The starting design is a 92-residue minibinder set against a universal stress protein from Secundilactobacillus. All the structures and binding effects described here are computed predictions, and none has been measured.

Target sequence: MYNHIVVPLDGSHNSKLALSEALKLVKQFHAELTIVHVADDKRLIYTVTGTGIANTGGYYKELNERATSILAEGQKMAGDAGVTAKTEILHGSPKQVIAVEYPENHNVDLIVMGKSGTDAIDRLLVGSTTAAVVRNALTNVLVIAEPTNG

Starting binder: MSEKMEKIVARLKERGLLSESVEPAKETSVKDGKEQYGFYNKETGMSVVFKEPPSKDMVILLRAVDPNLASVDVDKFLEEFNEIKKEVEEEQ

This is the structural model for those sequences.
Amino acid sequence: MYNHIVVPLDGSHNSKLALSEALKLVKQFHAELTIVHVADDKRLIYTVTGTGIANTGGYYKELNERATSILAEGQKMAGDAGVTAKTEILHGSPKQVIAVEYPENHNVDLIVMGKSGTDAIDRLLVGSTTAAVVRNALTNVLVIAEPTNG
Amino acid sequence: MSEKMEKIVARLKERGLLSESVEPAKETSVKDGKEQYGFYNKETGMSVVFKEPPSKDMVILLRAVDPNLASVDVDKFLEEFNEIKKEVEEEQ
């Protein structure tokens, strides 16, 4: 039984498609839905230590505002579908957080995520974050993309 | 890619239990000694990777990947899958 479904959103079209599909599954399984956004603050550490001068307060504020905006859109999508969803801003490396850290600590049964990548060979490739999650997660993973008319 | 999954998917198609557009997902080969069960549908662009052998909930989830399964009884699909899996394993 799938009781807890997690959808990572990053603002991309494919991540929103993943949420749309997850909303159908939530209704079908009567599952709990959590929408997450991973703020990659590992990149901030390298930027600041490289320069040694920058005030990081503005960057953290921008990351938080972006995460809040992405999750607000996800919350609106869930509400329009009649689904109550929990939203969370997570911090760290998207690959590790989505595949391992969050599911281990929150009894996640299914990860539903978008196929990333926008180049001409996308139907043969999965984005690096999604590929790492599929490879390393201990939970089942559903990957969503637009159909190819190939 | 797991030769086992290629045979299983092919036989499921022969029995009308999967759309012709469904292929084994690339991530379904044996990894670190563990079997994974992955399905990719080139018409929908969707895939799912299961970390354990099929259960009823897995068949229901697979319907999201292959709409053809909406017309297939879940218990029947699971029975046929397990029969095919056994046949393929006995050939190897």

The binder lays its fourth strand alongside a strand near the target's C-terminus, with backbone hydrogen bonds from Ser47 to target Val143 and from Val49 to target Val141. Binder Met46, Val48, Val49 and Phe50 rest against target Ile144, Leu142, Val134 and Asn140, respectively, and binder Lys51 hydrogen-bonds to the target's backbone at Val134 and Ala137.

The binder's second helix covers a neighbouring patch. Its Asp57 meets target Met1 and Tyr2, Ile60 lies against target Gln28 and Phe29, and Leu61 sits among target Tyr2, Leu25 and Leu110. From a binder loop, Glu27 reaches target Val134.

## Step 1: N68S

With N68S, the design is predicted to bind about as well as the start. Neither asparagine nor serine at this binder loop position keeps a contact with the target, which probably explains the indifference. The swap is not kept.

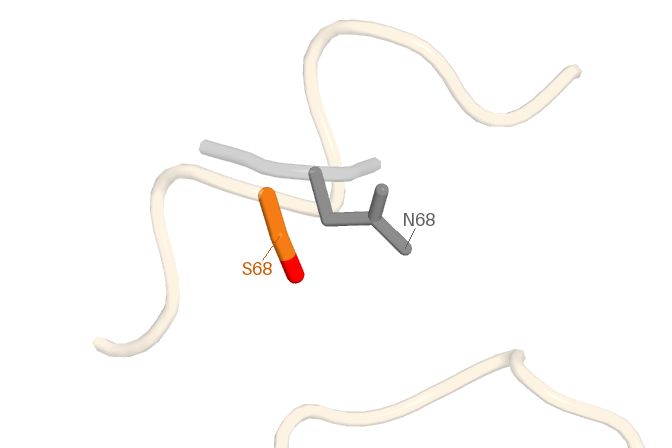
N68S, with the old side chain in gray and the new in orange; target residues, blue in these close-ups, are too distant to appear here. Only one of the repeated predictions is pictured each time, with dashes for its possible hydrogen bonds; some don't hold up in repeat predictions, and the text doesn't count them.

## Step 2: K31M

K31M, in the binder's second strand, leaves predicted binding essentially unchanged. Lysine only grazes target Arg135 and Asn136, whereas methionine settles against Asn136. A nonpolar contact with a polar amide may be worth little, and Lys31 stays.

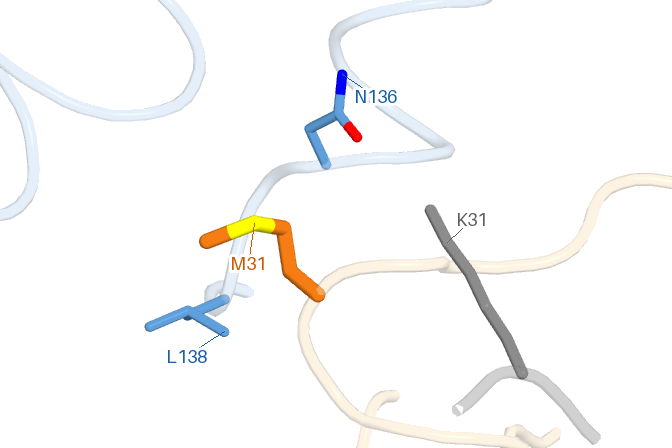
K31M beside target Asn136 and Leu138, with the old binder overlaid on the new pose.

## Step 3: T44V

The loop swap T44V is predicted to bind much like the start. Threonine skims target Ala145, Glu146 and Pro147, and the similarly sized valine still skims Ala145 and Pro147. Backbone hydrogen bonds appear from binder Lys42 to target Thr148 and from binder Gly45 to target Ala145, but bring no evident benefit. The swap is dropped.

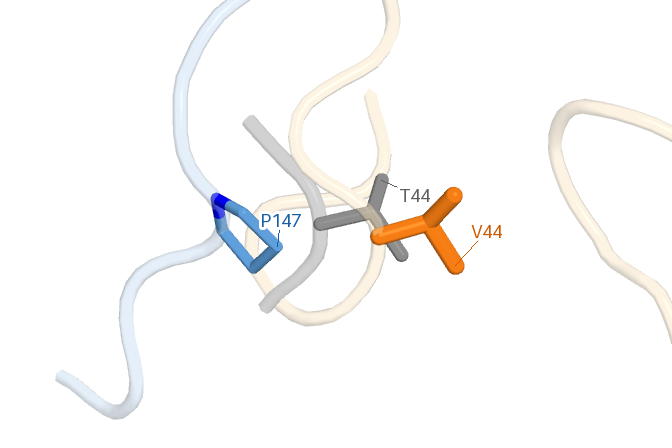
T44V next to target Pro147.

## Step 4: T44F

T44F, at the same position, is predicted to bind worse. The ring makes only glancing contact with target Ala145 and Pro147. Binder Gly45 gains a backbone bond to target Ala145, while binder Asp57 loses its packing against target Tyr2. Since valine is tolerated, the trouble may be bulk that shifts the binder. The start remains the best design so far.

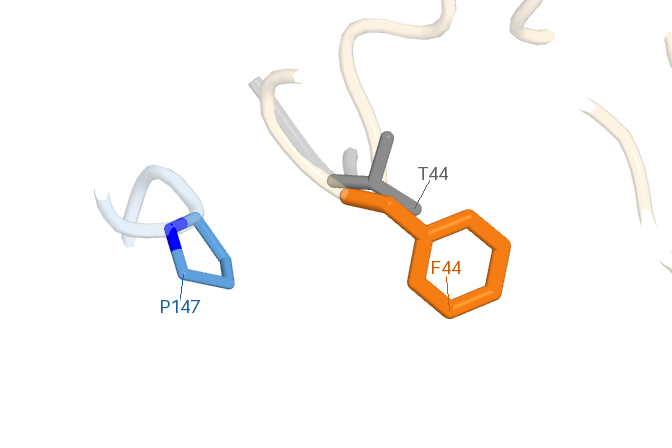
T44F next to target Pro147.

## Step 5: E27D

Shortening an acidic loop residue with E27D makes no real difference to predicted binding. Glutamate lies against target Val134, while aspartate just brushes target Ala131 and Arg135. The original contact seems dispensable, but nothing is gained and Glu27 stays.

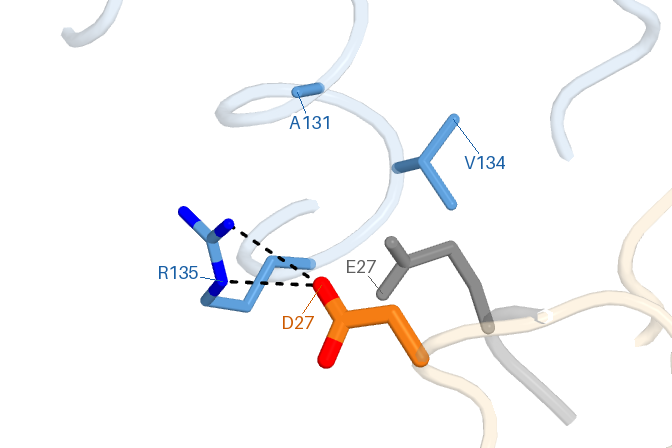
E27D with target Ala131, Val134 and Arg135.

## Step 6: E27F/F50Y

The pair E27F/F50Y is predicted to bind worse than the start. In the binder loop, Phe27 gives up glutamate's contact with target Val134 and finds no lasting partner. On the fourth strand, Tyr50 only skims target Tyr2 and Asn140, where phenylalanine rests against Asn140. Either loss could be responsible, and neither swap is kept.

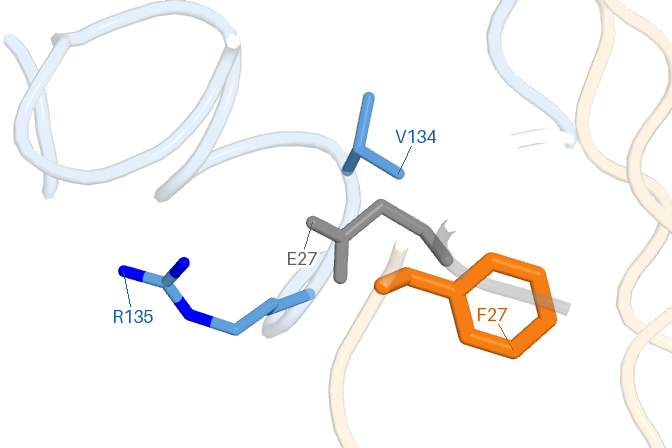
E27F with target Val134 and Arg135.

## Step 7: V65D

With V65D in its second helix, the binder is predicted to bind far worse. Valine makes only light contact with target Leu142, yet the aspartate variant cannot be placed reliably on the target. A likely reason is the cost of stripping water from a charge beside a nonpolar surface, and aspartate also suits helices poorly. Val65 stays.

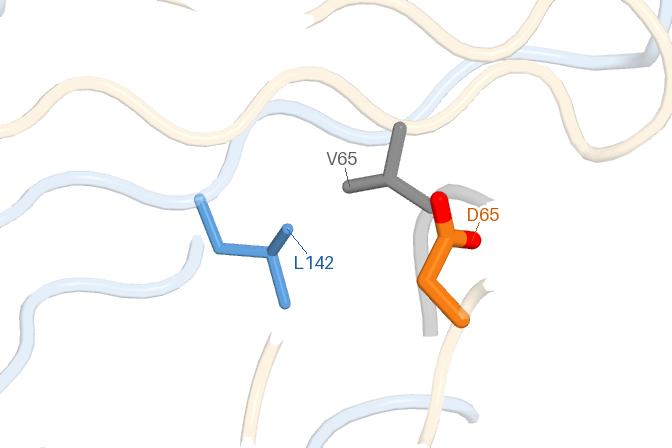
V65D near target Leu142.

## Step 8: M46V

Predicted binding holds level with M46V, on the binder's fourth strand. Valine keeps methionine's contact with target Ile144, and binder Ala64 comes to rest on target Leu142. A smaller hydrophobic side chain appears sufficient here, though it offers no advantage and is not adopted.

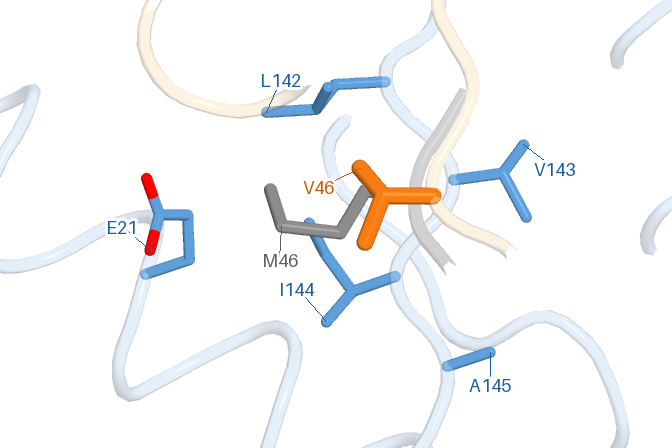
M46V with target Glu21 and the strand from Leu142 to Ala145.

## Step 9: G45N

G45N, at the beginning of the binder's fourth strand, is predicted to bind better. Glycine has no side chain and hardly reaches target Ala145. Asparagine lies against target Ala145, Pro147 and Thr148, and hydrogen-bonds to target Lys115 and the backbone of Glu146. Its amide can both donate and accept hydrogen bonds, which plausibly suits this more polar end of the site. This becomes the best design so far.

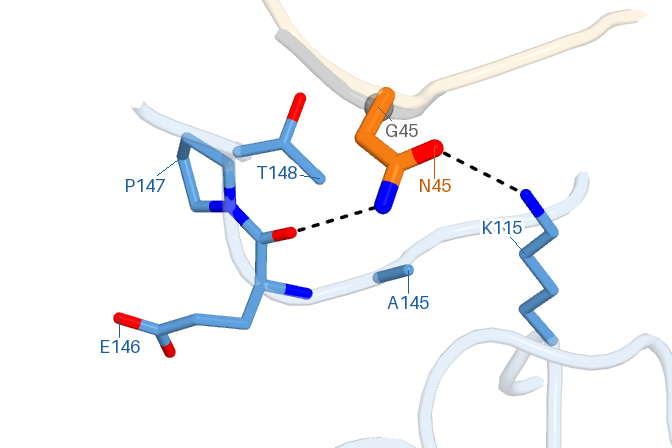
G45N with target Lys115, Ala145, Glu146, Pro147 and Thr148.

## Step 10: M46I

Adding M46I to the Asn45 design leaves predicted binding about the same. In this background, binder Met46 touches target Glu21 as well as Ile144, and isoleucine retains only Ile144. As with valine, a branched hydrophobic residue seems an even trade, and the best design so far is unchanged.

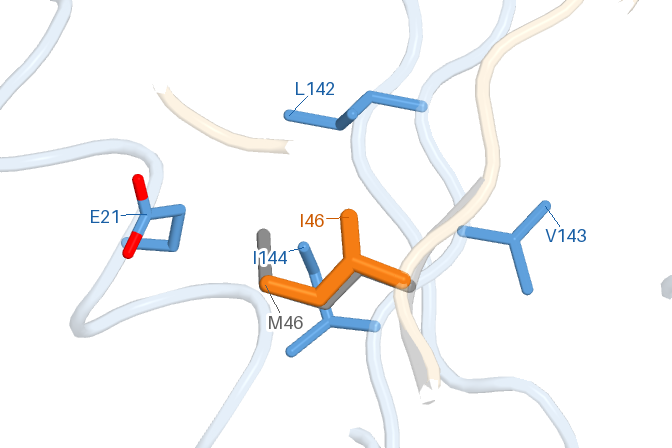
M46I with target Glu21, Leu142, Val143 and Ile144.

## Step 11: M46I/I60K

The combination M46I/I60K is predicted to bind better than the Asn45 design. Binder Ile46 contacts target Glu21 and Ile144, as methionine does. On the second helix, Lys60 merely grazes target Phe29, against which isoleucine sits firmly. Binder Lys42 also loses a backbone hydrogen bond to target Thr148, and binder Asp57 loses contact with target Phe29.

These contacts do not explain the gain. Because M46I alone is neutral, the result points to I60K, either by itself or in concert with Ile46. Both swaps are carried forward.

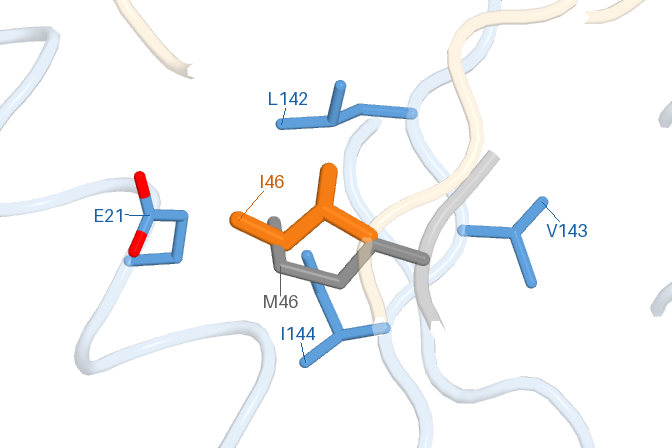
M46I, from the paired swap, with target Glu21, Leu142, Val143 and Ile144.

## Step 12: E27Y

E27Y is predicted to bind on a par with the best design so far. Binder Glu27 now lies against target Val126 and Val143, while tyrosine lies against Val126 and Val134. Binder Lys51 picks up target Leu138, and binder Asn45 lets go of target Pro147. The exchanges may simply cancel, and the swap is set aside.

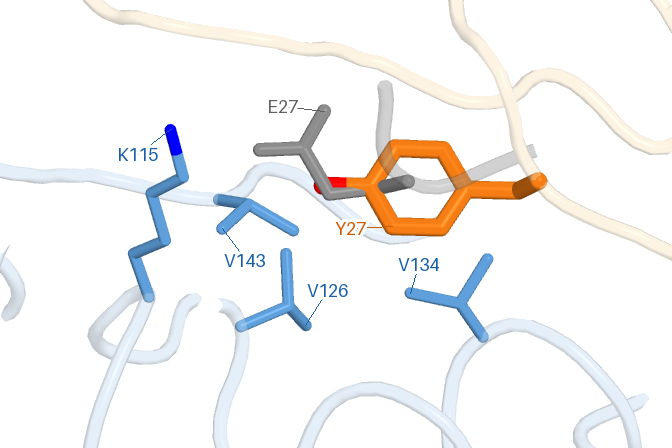
E27Y with target Lys115, Val126, Val134 and Val143.

## Step 13: I46P

With I46P on the fourth strand, the design is predicted to bind far worse. Isoleucine's contacts with target Glu21 and Ile144 give way to a faint touch on target Val143. Binder Lys51 again gains target Leu138 and binder Asn45 loses target Pro147, but those shifts also accompany the neutral E27Y.

Methionine, valine and isoleucine all serve at this position. Proline lacks their reach and restricts the backbone, so it probably distorts the pairing strand as well as losing the packing. Ile46 stays.

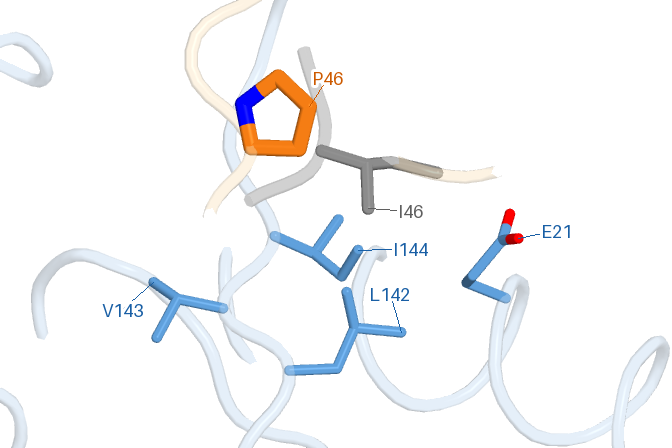
I46P with target Glu21, Leu142, Val143 and Ile144.

## Step 14: K31I/L61E

K31I/L61E is predicted to bind far worse. Beforehand, Lys31 on the binder's second strand hydrogen-bonds to target Asn136, and Leu61 on its second helix nestles among target Tyr2, Leu25, Leu110 and Leu142. Afterwards, no dependable bound arrangement emerges. A charge in that hydrophobic cluster is the likelier cause, but isoleucine cannot make lysine's side-chain hydrogen bond either, and the effects are not separated. Both swaps are discarded.

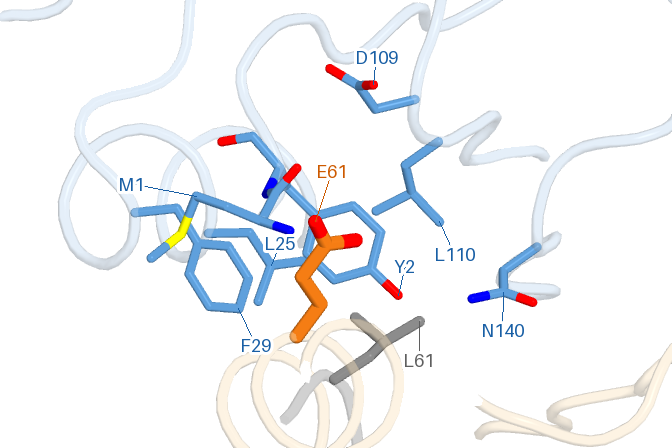
L61E, with the variant overlaid on the earlier pose, among target Met1, Tyr2, Leu25, Phe29, Asp109, Leu110 and Asn140.

## Step 15: K26F

The loop swap K26F is predicted to bind better. Lysine scarcely meets target Val126, whereas phenylalanine spreads across target Val126, Val134 and Val143. Binder Val49 also gains packing against target Val141, and binder Met58 against target Asn140. A broad nonpolar ring probably shields this valine patch from water more effectively than a flexible charged chain. The swap is kept.

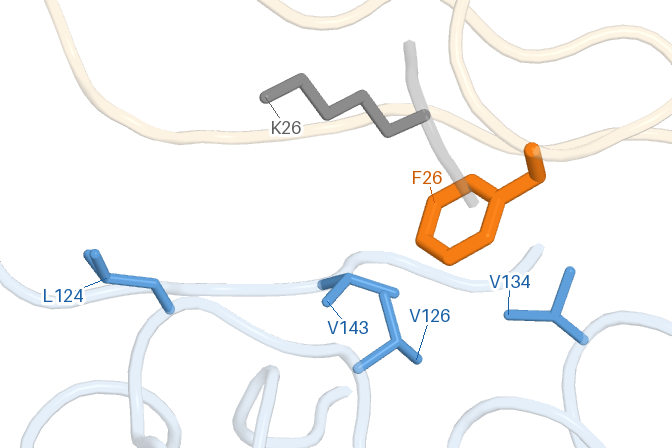
K26F with target Leu124, Val126, Val134 and Val143.

## The final design and what the target wants

The best design overall carries K26F/G45N/M46I/I60K. It is predicted to bind far better than the start, and its interface is modelled with confidence.

Final binder: MSEKMEKIVARLKERGLLSESVEPAFETSVKDGKEQYGFYNKETNISVVFKEPPSKDMVKLLRAVDPNLASVDVDKFLEEFNEIKKEVEEEQ

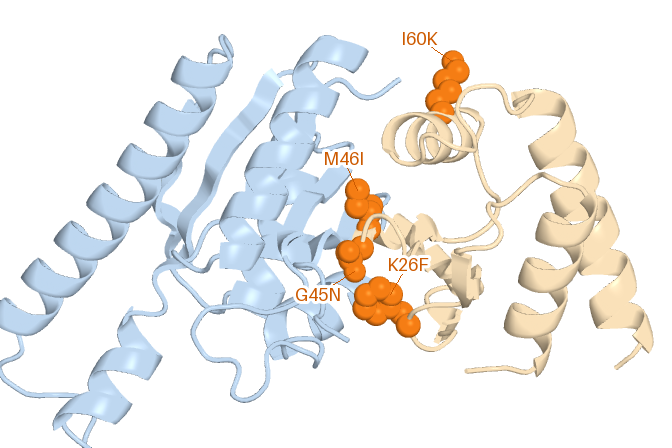
The final complex, with the target in pale blue, the binder in pale orange and side chains that differ from the start as orange spheres.

The predictions favor a binder strand that pairs with the target's, here through backbone bonds from binder Asn45, Ser47 and Val49 to target Ala145, Val143 and Val141. Binder position 46 accepts methionine, valine or isoleucine against target Ile144. At position 45, asparagine is favored over glycine, although in the final model its contacts narrow to target Ala145, so its earlier hydrogen bonds may not be essential.

Around the strand, the predictions favor nonpolar cover for nonpolar patches: binder Phe26 on target Val126, Val134 and Val143, and binder Leu61 and Val65 around target Leu25 and Leu142. Binder Lys51 and Asp57 supply hydrogen bonds to the target's backbone, and Lys60 is favored alongside Ile46 for reasons that remain unclear.

The changes to avoid are proline at binder position 46, an acidic residue at 65 and probably at 61, a bulky ring at 44, and the pair E27F/F50Y. The single swaps tried at binder positions 27, 31 and 68 leave predicted binding about where it is.